User: How can a nanobody grip a site where exposed hydrophobic side chains lie among acidic residues and glycine-containing loops? The target is a DUF2807 domain-containing protein from Flavobacteriaceae.

Target sequence: MKKIFLLLVLSSVTLFSQQKISKKLGDFNEVKVFSGLMVKLIKISDDSTQNYVEIKGSNSEDVVVNNVNGLLKISVLFPKAFDSNNTFVKLYYTKNLDLIDANEGSIITSDKKITQDFIEIRAQEGAQIELNLNVNTLKVKTISGGNIALSGKVTNQTVIANTGGIYEGFNLQSKQAVVSSSTGAEVEVNVSDILNAKAKLRGFIYYLKEPKKIIKKSIIGGIIKSNSRY

Starting nanobody: QVQLVESGGGLVQAGGSLRLSCAASGFILHLNQWAWYRQAPGKEREWVAAIMVDSPLTRYADSVKGRFTISRDNAKNTVYLQMNSLKPEDTAVYYCNVEKRGRSFKKTNYWGQGTQVTVSA

In silico complex, binder last:
């Protein structure tokens, strides 16, 4: 017992303590993440609680959080490789977000379903976003190797994918969708009522099941078909 | 399922140049990012440079910035490392790496067998 307890104490002392930084923030409704950071969005139910961020990991002291007129930017001063995802950010927020935008290999997730009237979601430059939604109107833009994976329910969605962008939307039940895929992009949607799909320049659009109405336009090697691409 | 083959290593005098190449074959859909790593004898493998497949965005380790240039040719599924102003401390086995995108944050990394670069004083 004493030897085991001493080893546990020595292990605790010899572990390099990850720095934890906490910073209070003003109001914001748009979030942009850069620099390969992993950000988890955490909705606070009590509007009287102030927004804040918690930062942990090996590069936590290099993380920069700027809020300018409601646009919150989270980045690293001296970025290295794109896949340095050893810095973890928890973003605690109270007001609905109009924009969630991942850049430069960053990763954005949420602890809970996001329920609100409107949201726009963007990913580019190898960034990834995974969210569970219950919204009326959704805009999705994934370009330059971005990857967006959404689940839940939406009434209307507009999807733009190009330049190798990927949208994984089979788990997002949508009533209506307008979808554009081009330049090697790949889009998956699950639409019950109306799908308007345009694919070009080796863009791909896959729909999970037959909607009540489908309008297809496929040009310059674009493909629109039923079934997953996997 | 992805095979990587490096070439272009060799022996060179300090101040010289070498160009490394790495070609991917096999199941090459959804490639996301190329990287070069190196490992000197008795040292840990270290990252050198990276380039996105679908964007011109590049990154370099401080030790090589300004001397090395990463580039790619997507039609050939090939990445390059132009190494200029070589120093003896650049001596290492250089490894090609490619990251492949998967669903739900799954990333798969593939590695080449490495190519020796030796820089004599």
């Amino acid at each position: 017992m004493k030897k085991i307890f001493l080893l546990l104490v020595l292990s605790s002392v010899t572990l390099f303590s990850q720095q934890k930084i906490s910073k209070k923030l003003g109001d914001f409704n748009e979030v942009k993440v850069f620099s390969g950071l992993m950000v988890k969005l955490i909705k606070i139910s009590d509007d009287s609680t102030q927004n804040y961020v918690e930062i942990k990991g090996s590069n936590s002291e290099d993380v920069v959080v700027n809020n300018v007129n409601g646009l919150l930017k989270i980045s690293v001063l001296f970025p290295k490789a794109f896949d340095s995802n050893n810095t973890f950010v928890k973003l605690y927020y109270t007001k609905n977000l109009d924009l969630i935008d991942a850049n430069e290999g960053s990763i954005i997730t949420s602890d809970k379903k996001i329920t609100q009237d409107f949201i726009e979601i963007r990913a580019q430059e190898g960034a990834q976003i995974e969210l569970n939604l219950n919204v009326n109107t959704l805009k999705v833009k994934t370009i330059s190797g971005g990857n967006i994976a959404l689940s839940g329910k939406v009434t209307n969605q507009t999807v733009i994918a190009n330049t190798g962008g990927i949208y994984e939307g089979f788990n997002l039940q949508s009533k209506q969708a307008v979808v554009s895929s081009s330049t090697g992009a790949e889009v998956e949607v699950n639409v019950s009522d109306i799908l308007n799909a345009k694919a070009k320049l080796r863009g791909f659009i896959y729909y999970l099941k037959e909607p009540k109405k489908i309008i297809k336009k496929s040009i310059i090697g674009g493909i629109i078909k039923s079934n997953s691409r996997y | 399922q992805v095979q990587l083959v490096e070439s272009g290593g060799g022996l060179v005098q300090a101040g010289g140049s070498l160009r490394l190449s790495c070609a991917a074959s096999g199941f090459i859909l959804h490639l996301n990012q190329w990287a070069w790593y190196r490992q000197a004898p008795g040292k840990e493998r270290e990252w050198v440079a990276a380039i996105m497949v679908d964007s011109p965005l590049t990154r370099y380790a401080d030790s090589v910035k300004g001397r090395f240039t990463i580039s790619r040719d997507n039609a050939k599924n090939t990445v390059y490392l132009q190494m200029n102003s070589l120093k003896p401390e650049d001596t290492a086995v250089y490894y090609c790496n490619v990251e492949k995108r998967g669903r739900s944050f799954k990333k798969t990394n593939y590695w080449g067998q490495g190519t020796q670069v030796t820089v004599s004083a």

Advisor: It has to cover nonpolar surface while satisfying nearby charges and backbone groups. All structures and binding effects here are computed, not measured. Numbering is sequential along each chain, not an antibody scheme. Each candidate is compared with the template, the leading design at that point.

User: What does tyrosine in place of the binder's Lys107 do? This CDR3 lysine only grazes target Gln128.

Advisor: Predicted affinity falls sharply, and the starting design remains the template. No reliable binding arrangement emerges, and so light an original contact does not explain the loss.

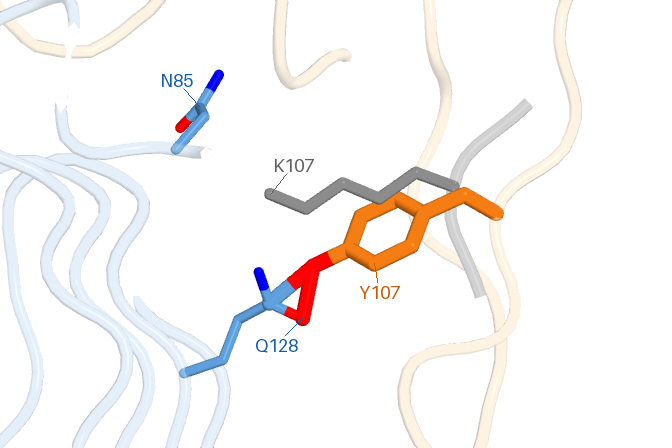
Tyrosine in place of Lys107 near target Asn85 and Gln128, with the old side chain gray, the new one orange and target residues blue. Dashes in these pictures mark polar contacts in a single prediction; only those that persist from model to model count as bonds in the text.

User: What about leucine in place of Met52, glycine in place of Ser55 and serine in place of Lys107? In CDR2, Met52 rests against target Phe82, Glu125 and Gly126, while Ser55 brushes target Glu125 and Ser144.

Advisor: This candidate comes out far behind in the prediction and is dropped. Its placement is uncertain, and the substitutions cannot be judged separately here.

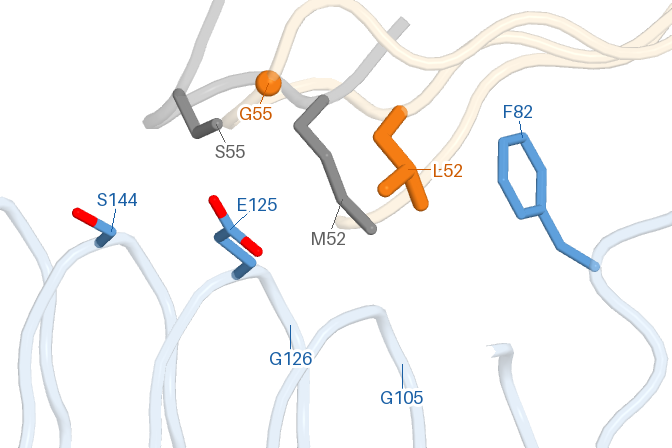
Leucine in place of Met52 and glycine in place of Ser55, near target Phe82, Glu125, Gly126 and Ser144.

User: And asparagine in place of Arg59? This CDR2 arginine lies along target Pro79, Lys80 and Phe82 and forms a salt bridge with Glu104.

Advisor: That is predicted to destabilize the complex severely, so Arg59 stays. No dependable pose is found. Short, neutral asparagine probably cannot replace either the long packing surface or the charge.

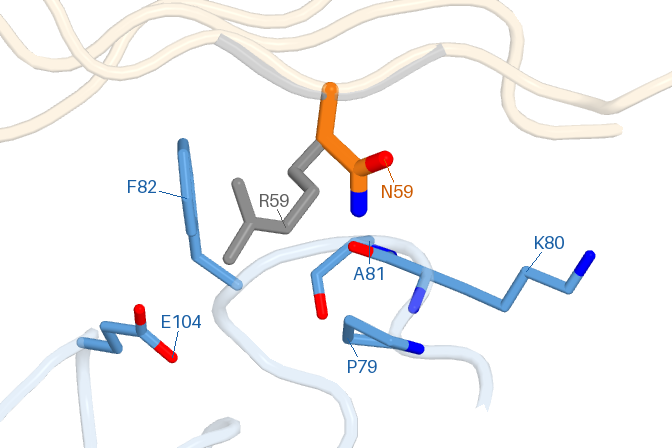
Asparagine in place of Arg59, laid onto the template's pose near target Pro79, Lys80, Phe82 and Glu104.

User: Suppose the binder has leucine in place of Thr58, tyrosine in place of Arg59 and phenylalanine in place of Arg103. Thr58 skims target Phe82. Arg103, in CDR3, meets target Glu168 and pairs with Glu188, though near the positive Arg229.

Advisor: It underperforms badly in silico and is set aside. The binding geometry is unresolved. Removing both arginines' salt bridges is a plausible cause, though no substitution is isolated.

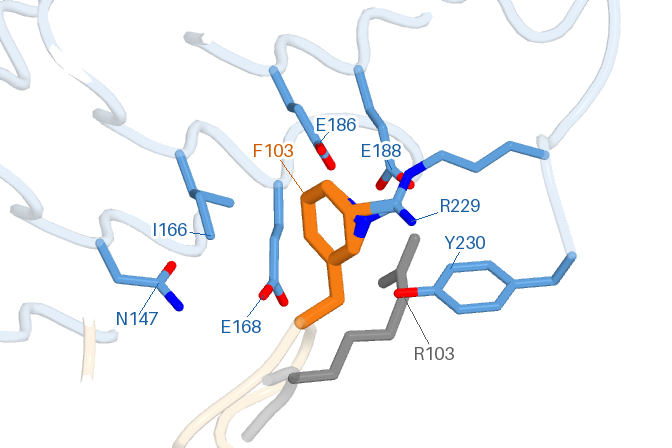
Phenylalanine in place of Arg103, near target Glu168, Glu186, Glu188 and Arg229.

User: How does glycine in place of Ser55 fare alone, given that serine's light touch on target Glu125 and Ser144?

Advisor: It scores far below the template, which stands. No trustworthy pose appears. The contacts offer little explanation, but glycine may make CDR2 too flexible.

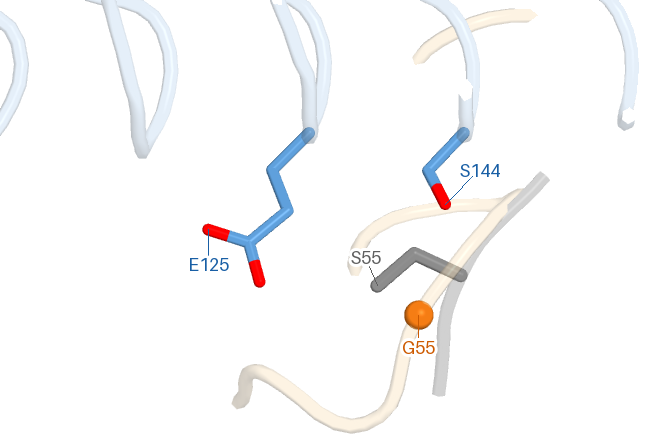
Glycine in place of Ser55, beside target Glu125 and Ser144.

User: What about isoleucine in place of Phe105, whose CDR3 ring sits against target Ile107, Gln128 and Glu130?

Advisor: Predicted affinity rises greatly, and this becomes the template. Isoleucine keeps the contacts with target Ile107 and Gln128 but leaves Glu130, which now hydrogen-bonds to binder Ser104. Binder His30 gains target Ile166, and binder Asp54 trades target Thr163 for Gly145. The smaller, branched side chain, which favors extended backbone, may seat CDR3 better against the target's strands.

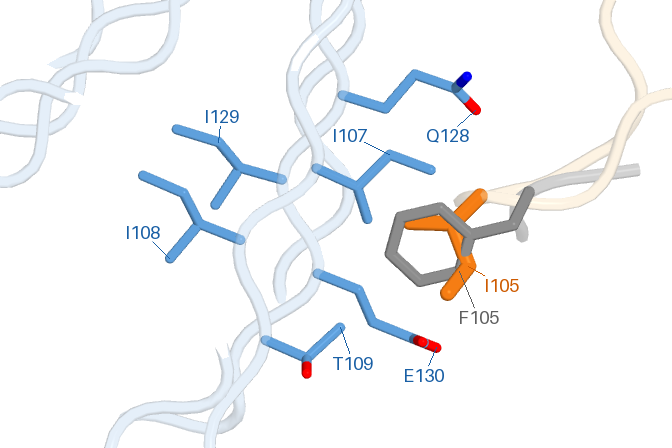
Isoleucine in place of Phe105, near target Ile107, Thr109, Gln128 and Glu130.

User: Now take phenylalanine in place of Asp54, glycine in place of Ser104 and arginine in place of Lys107. Asp54, in CDR2, contacts target Ser144 and Gly145. Besides bonding to Glu130, Ser104 hydrogen-bonds through its backbone to target Asn147 and Glu168. Lys107 makes only glancing contacts.

Advisor: The candidate falls well behind in the prediction and is discarded. The binder repositions. Arg107 reaches target Gly105, Ile107 and Gln128, and Gly104 exchanges target Glu130 for Gln128, but Phe54 finds no lasting partner. Binder His30, Trp47 and Met52 each lose a contact, so the shift may cost more than it gains.

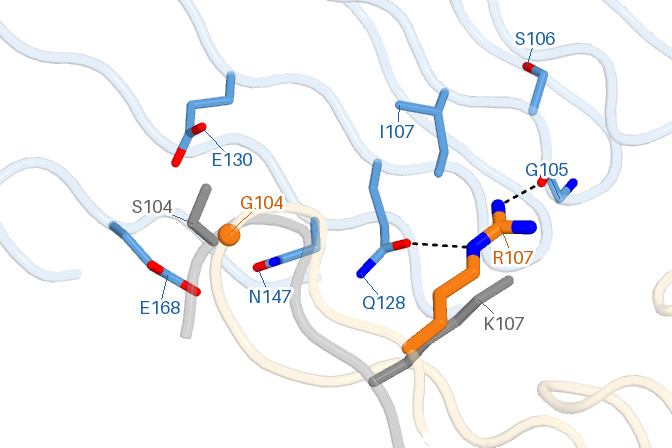
Glycine in place of Ser104 and arginine in place of Lys107, near target Ile107, Gln128, Asn147 and Glu168.

User: What about glutamine in place of Asn32, leucine in place of Asp54 and histidine in place of Arg103? Asn32, in CDR1, grazes target Gly126 and Gly145, and Arg103 now pairs with both Glu168 and Glu188.

Advisor: It scores far below the template and is not kept. Gln32 meets target Gly145 and Leu54 retains only Ser144, while binder Met52 loses target Gly126. The mostly neutral His103 touches target Glu168 without either salt bridge, a likely contributor.

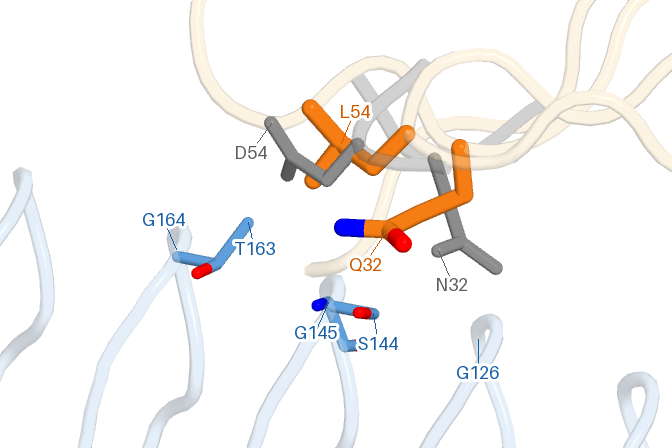
Leucine in place of Asp54 and glutamine in place of Asn32, near target Gly126, Ser144 and Gly145.

User: And phenylalanine in place of Asp54 alone, by target Ser144 and Gly145?

Advisor: Predicted affinity drops steeply, so the template holds. No convincing pose forms, suggesting that this version of the binder cannot readily accommodate the ring.

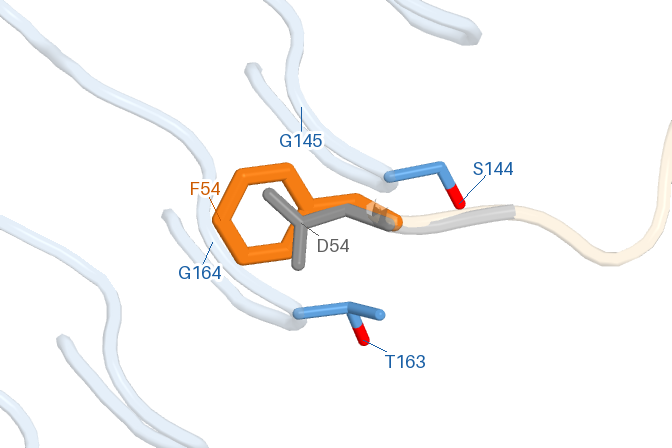
Phenylalanine in place of Asp54, laid onto the template's pose near target Ser144, Gly145, Thr163 and Gly164.

User: What if phenylalanine in place of Asp54 and glycine in place of Ser104 come with valine in place of Gln33, a CDR1 residue touching target Phe82?

Advisor: The combination outperforms the template in silico and replaces it. Val33 keeps target Phe82, while Phe54 spreads across target Ser144, Gly145, Thr163 and Gly164. Gly104 gives up Glu130 but makes backbone hydrogen bonds to target Gln128, Asn147 and Glu168. Binder Met52, Arg59 and Ile105 add contacts too. Compact, nonpolar valine may let the ring settle, but the earlier candidate with Phe54 and Gly104 also carried Arg107, so the credit belongs to the set.

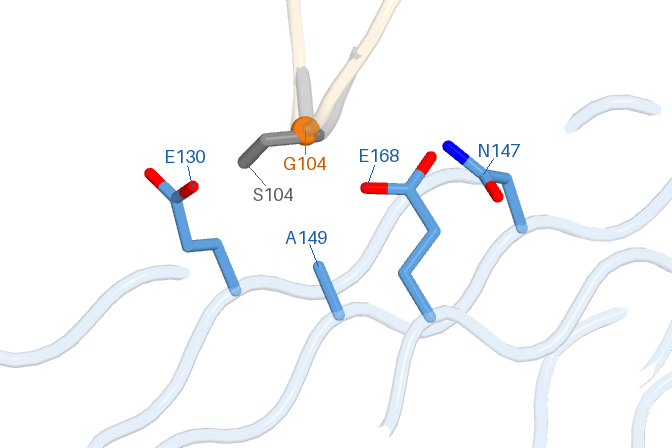
Glycine in place of Ser104, near target Glu130, Asn147, Ala149 and Glu168.

User: How about phenylalanine in place of Ser55, which now just brushes target Glu125?

Advisor: That is predicted to destabilize the complex greatly, so serine stays. The binder has no credible placement. Since glycine also fares poorly, serine may support the loop's shape.

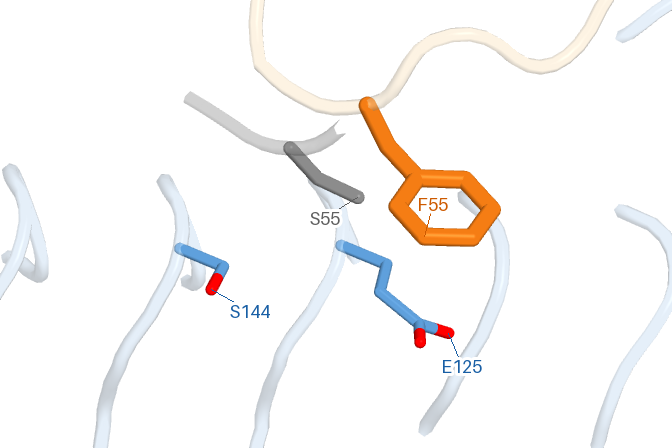
Phenylalanine in place of Ser55, beside target Glu125 and Ser144.

User: Consider isoleucine in place of Arg101, asparagine in place of Arg103 and asparagine in place of Lys107. Arg101 contacts target Ile166 and hydrogen-bonds to the backbone of Gly145, Gly146 and Gly164. Arg103 holds its glutamates, and Lys107 now pairs with target Asp83.

Advisor: Predicted affinity plunges, leaving the template unchanged. No clear pose results. Stripping these positive charges from CDR3 probably removes important anchors, though their individual shares are unknown.

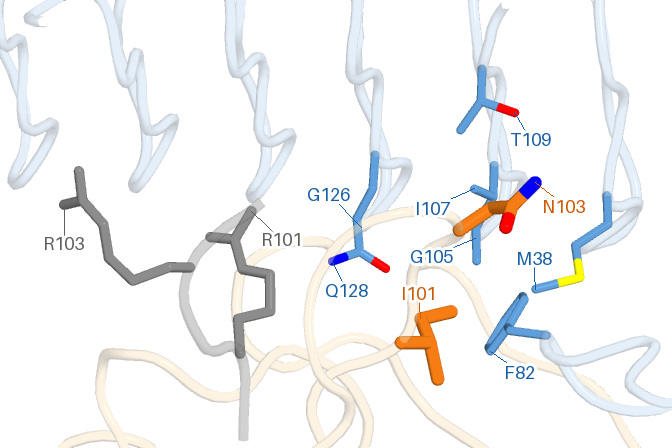
Isoleucine in place of Arg101 and asparagine in place of Arg103, laid onto the template's pose, with target Phe82, Ile107 and Gln128 among the residues drawn.

User: What about tyrosine in place of Phe54, whose ring covers target Ser144, Gly145, Thr163 and Gly164?

Advisor: It comes out about level in the prediction, and phenylalanine is retained. Tyrosine keeps those contacts except Thr163. Binder Ile105 loses a backbone hydrogen bond to target Gln128, while binder Glu99 no longer lies close to the like-charged target Asp83. The hydroxyl appears to bring no net benefit.

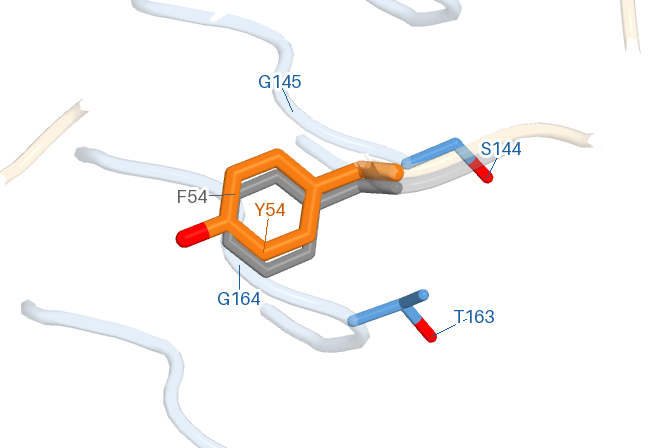
Tyrosine in place of Phe54, near target Ser144, Gly145, Thr163 and Gly164.

User: And valine in place of Arg103, the partner of target Glu168 and Glu188?

Advisor: It underperforms in silico, so arginine stays. Valine scarcely reaches Glu168 and forms neither salt bridge, which suggests this acidic patch prefers a long, positive side chain.

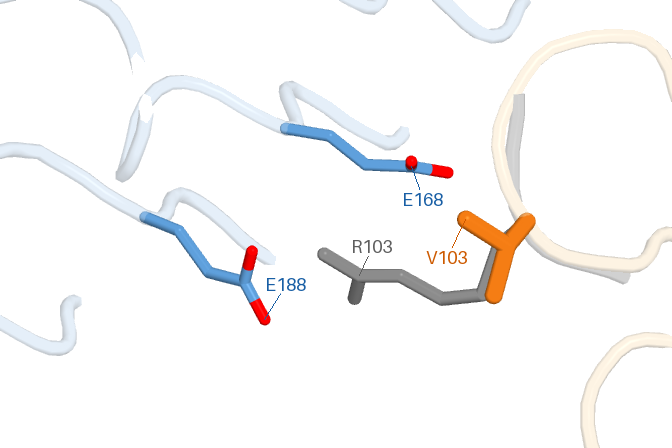
Valine in place of Arg103, near target Glu168 and Glu188.

User: Which design leads overall, and what does this target want?

Advisor: The leader carries Val33, Phe54, Gly104 and Ile105. It scores far above the start, with a confidently predicted interface.

Final sequence: QVQLVESGGGLVQAGGSLRLSCAASGFILHLNVWAWYRQAPGKEREWVAAIMVFSPLTRYADSVKGRFTISRDNAKNTVYLQMNSLKPEDTAVYYCNVEKRGRGIKKTNYWGQGTQVTVSA

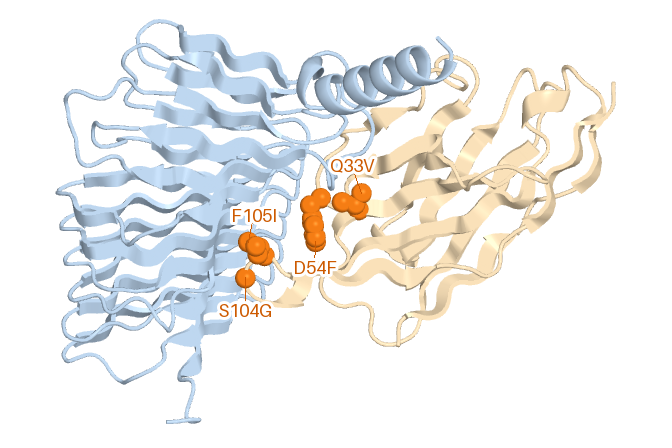
The final complex, with the target pale blue, the binder pale orange and side chains that differ from the start as orange spheres.

The predictions favor nonpolar cover for target Phe82, supplied by binder Val33, Ala50, Met52 and Leu57. They favor branched isoleucine at binder position 105 beside target Ile107, with the neighboring CDR3 backbone hydrogen-bonded to the target's strands. An aromatic ring at binder position 54 suits the target's Gly145 and Gly164 loops, but only in the company of Val33 and Gly104 among these candidates.

Long, positive side chains appear to carry the polar interface: binder Arg59 with target Glu104, Arg103 with Glu168 and Glu188, and Lys107 with Asp83. Binder Arg101 bonds to the target's glycine backbones, though it is never changed alone. The predictions argue against neutralizing these positions, against glycine or phenylalanine in place of Ser55, and against assuming that a light contact is free to change.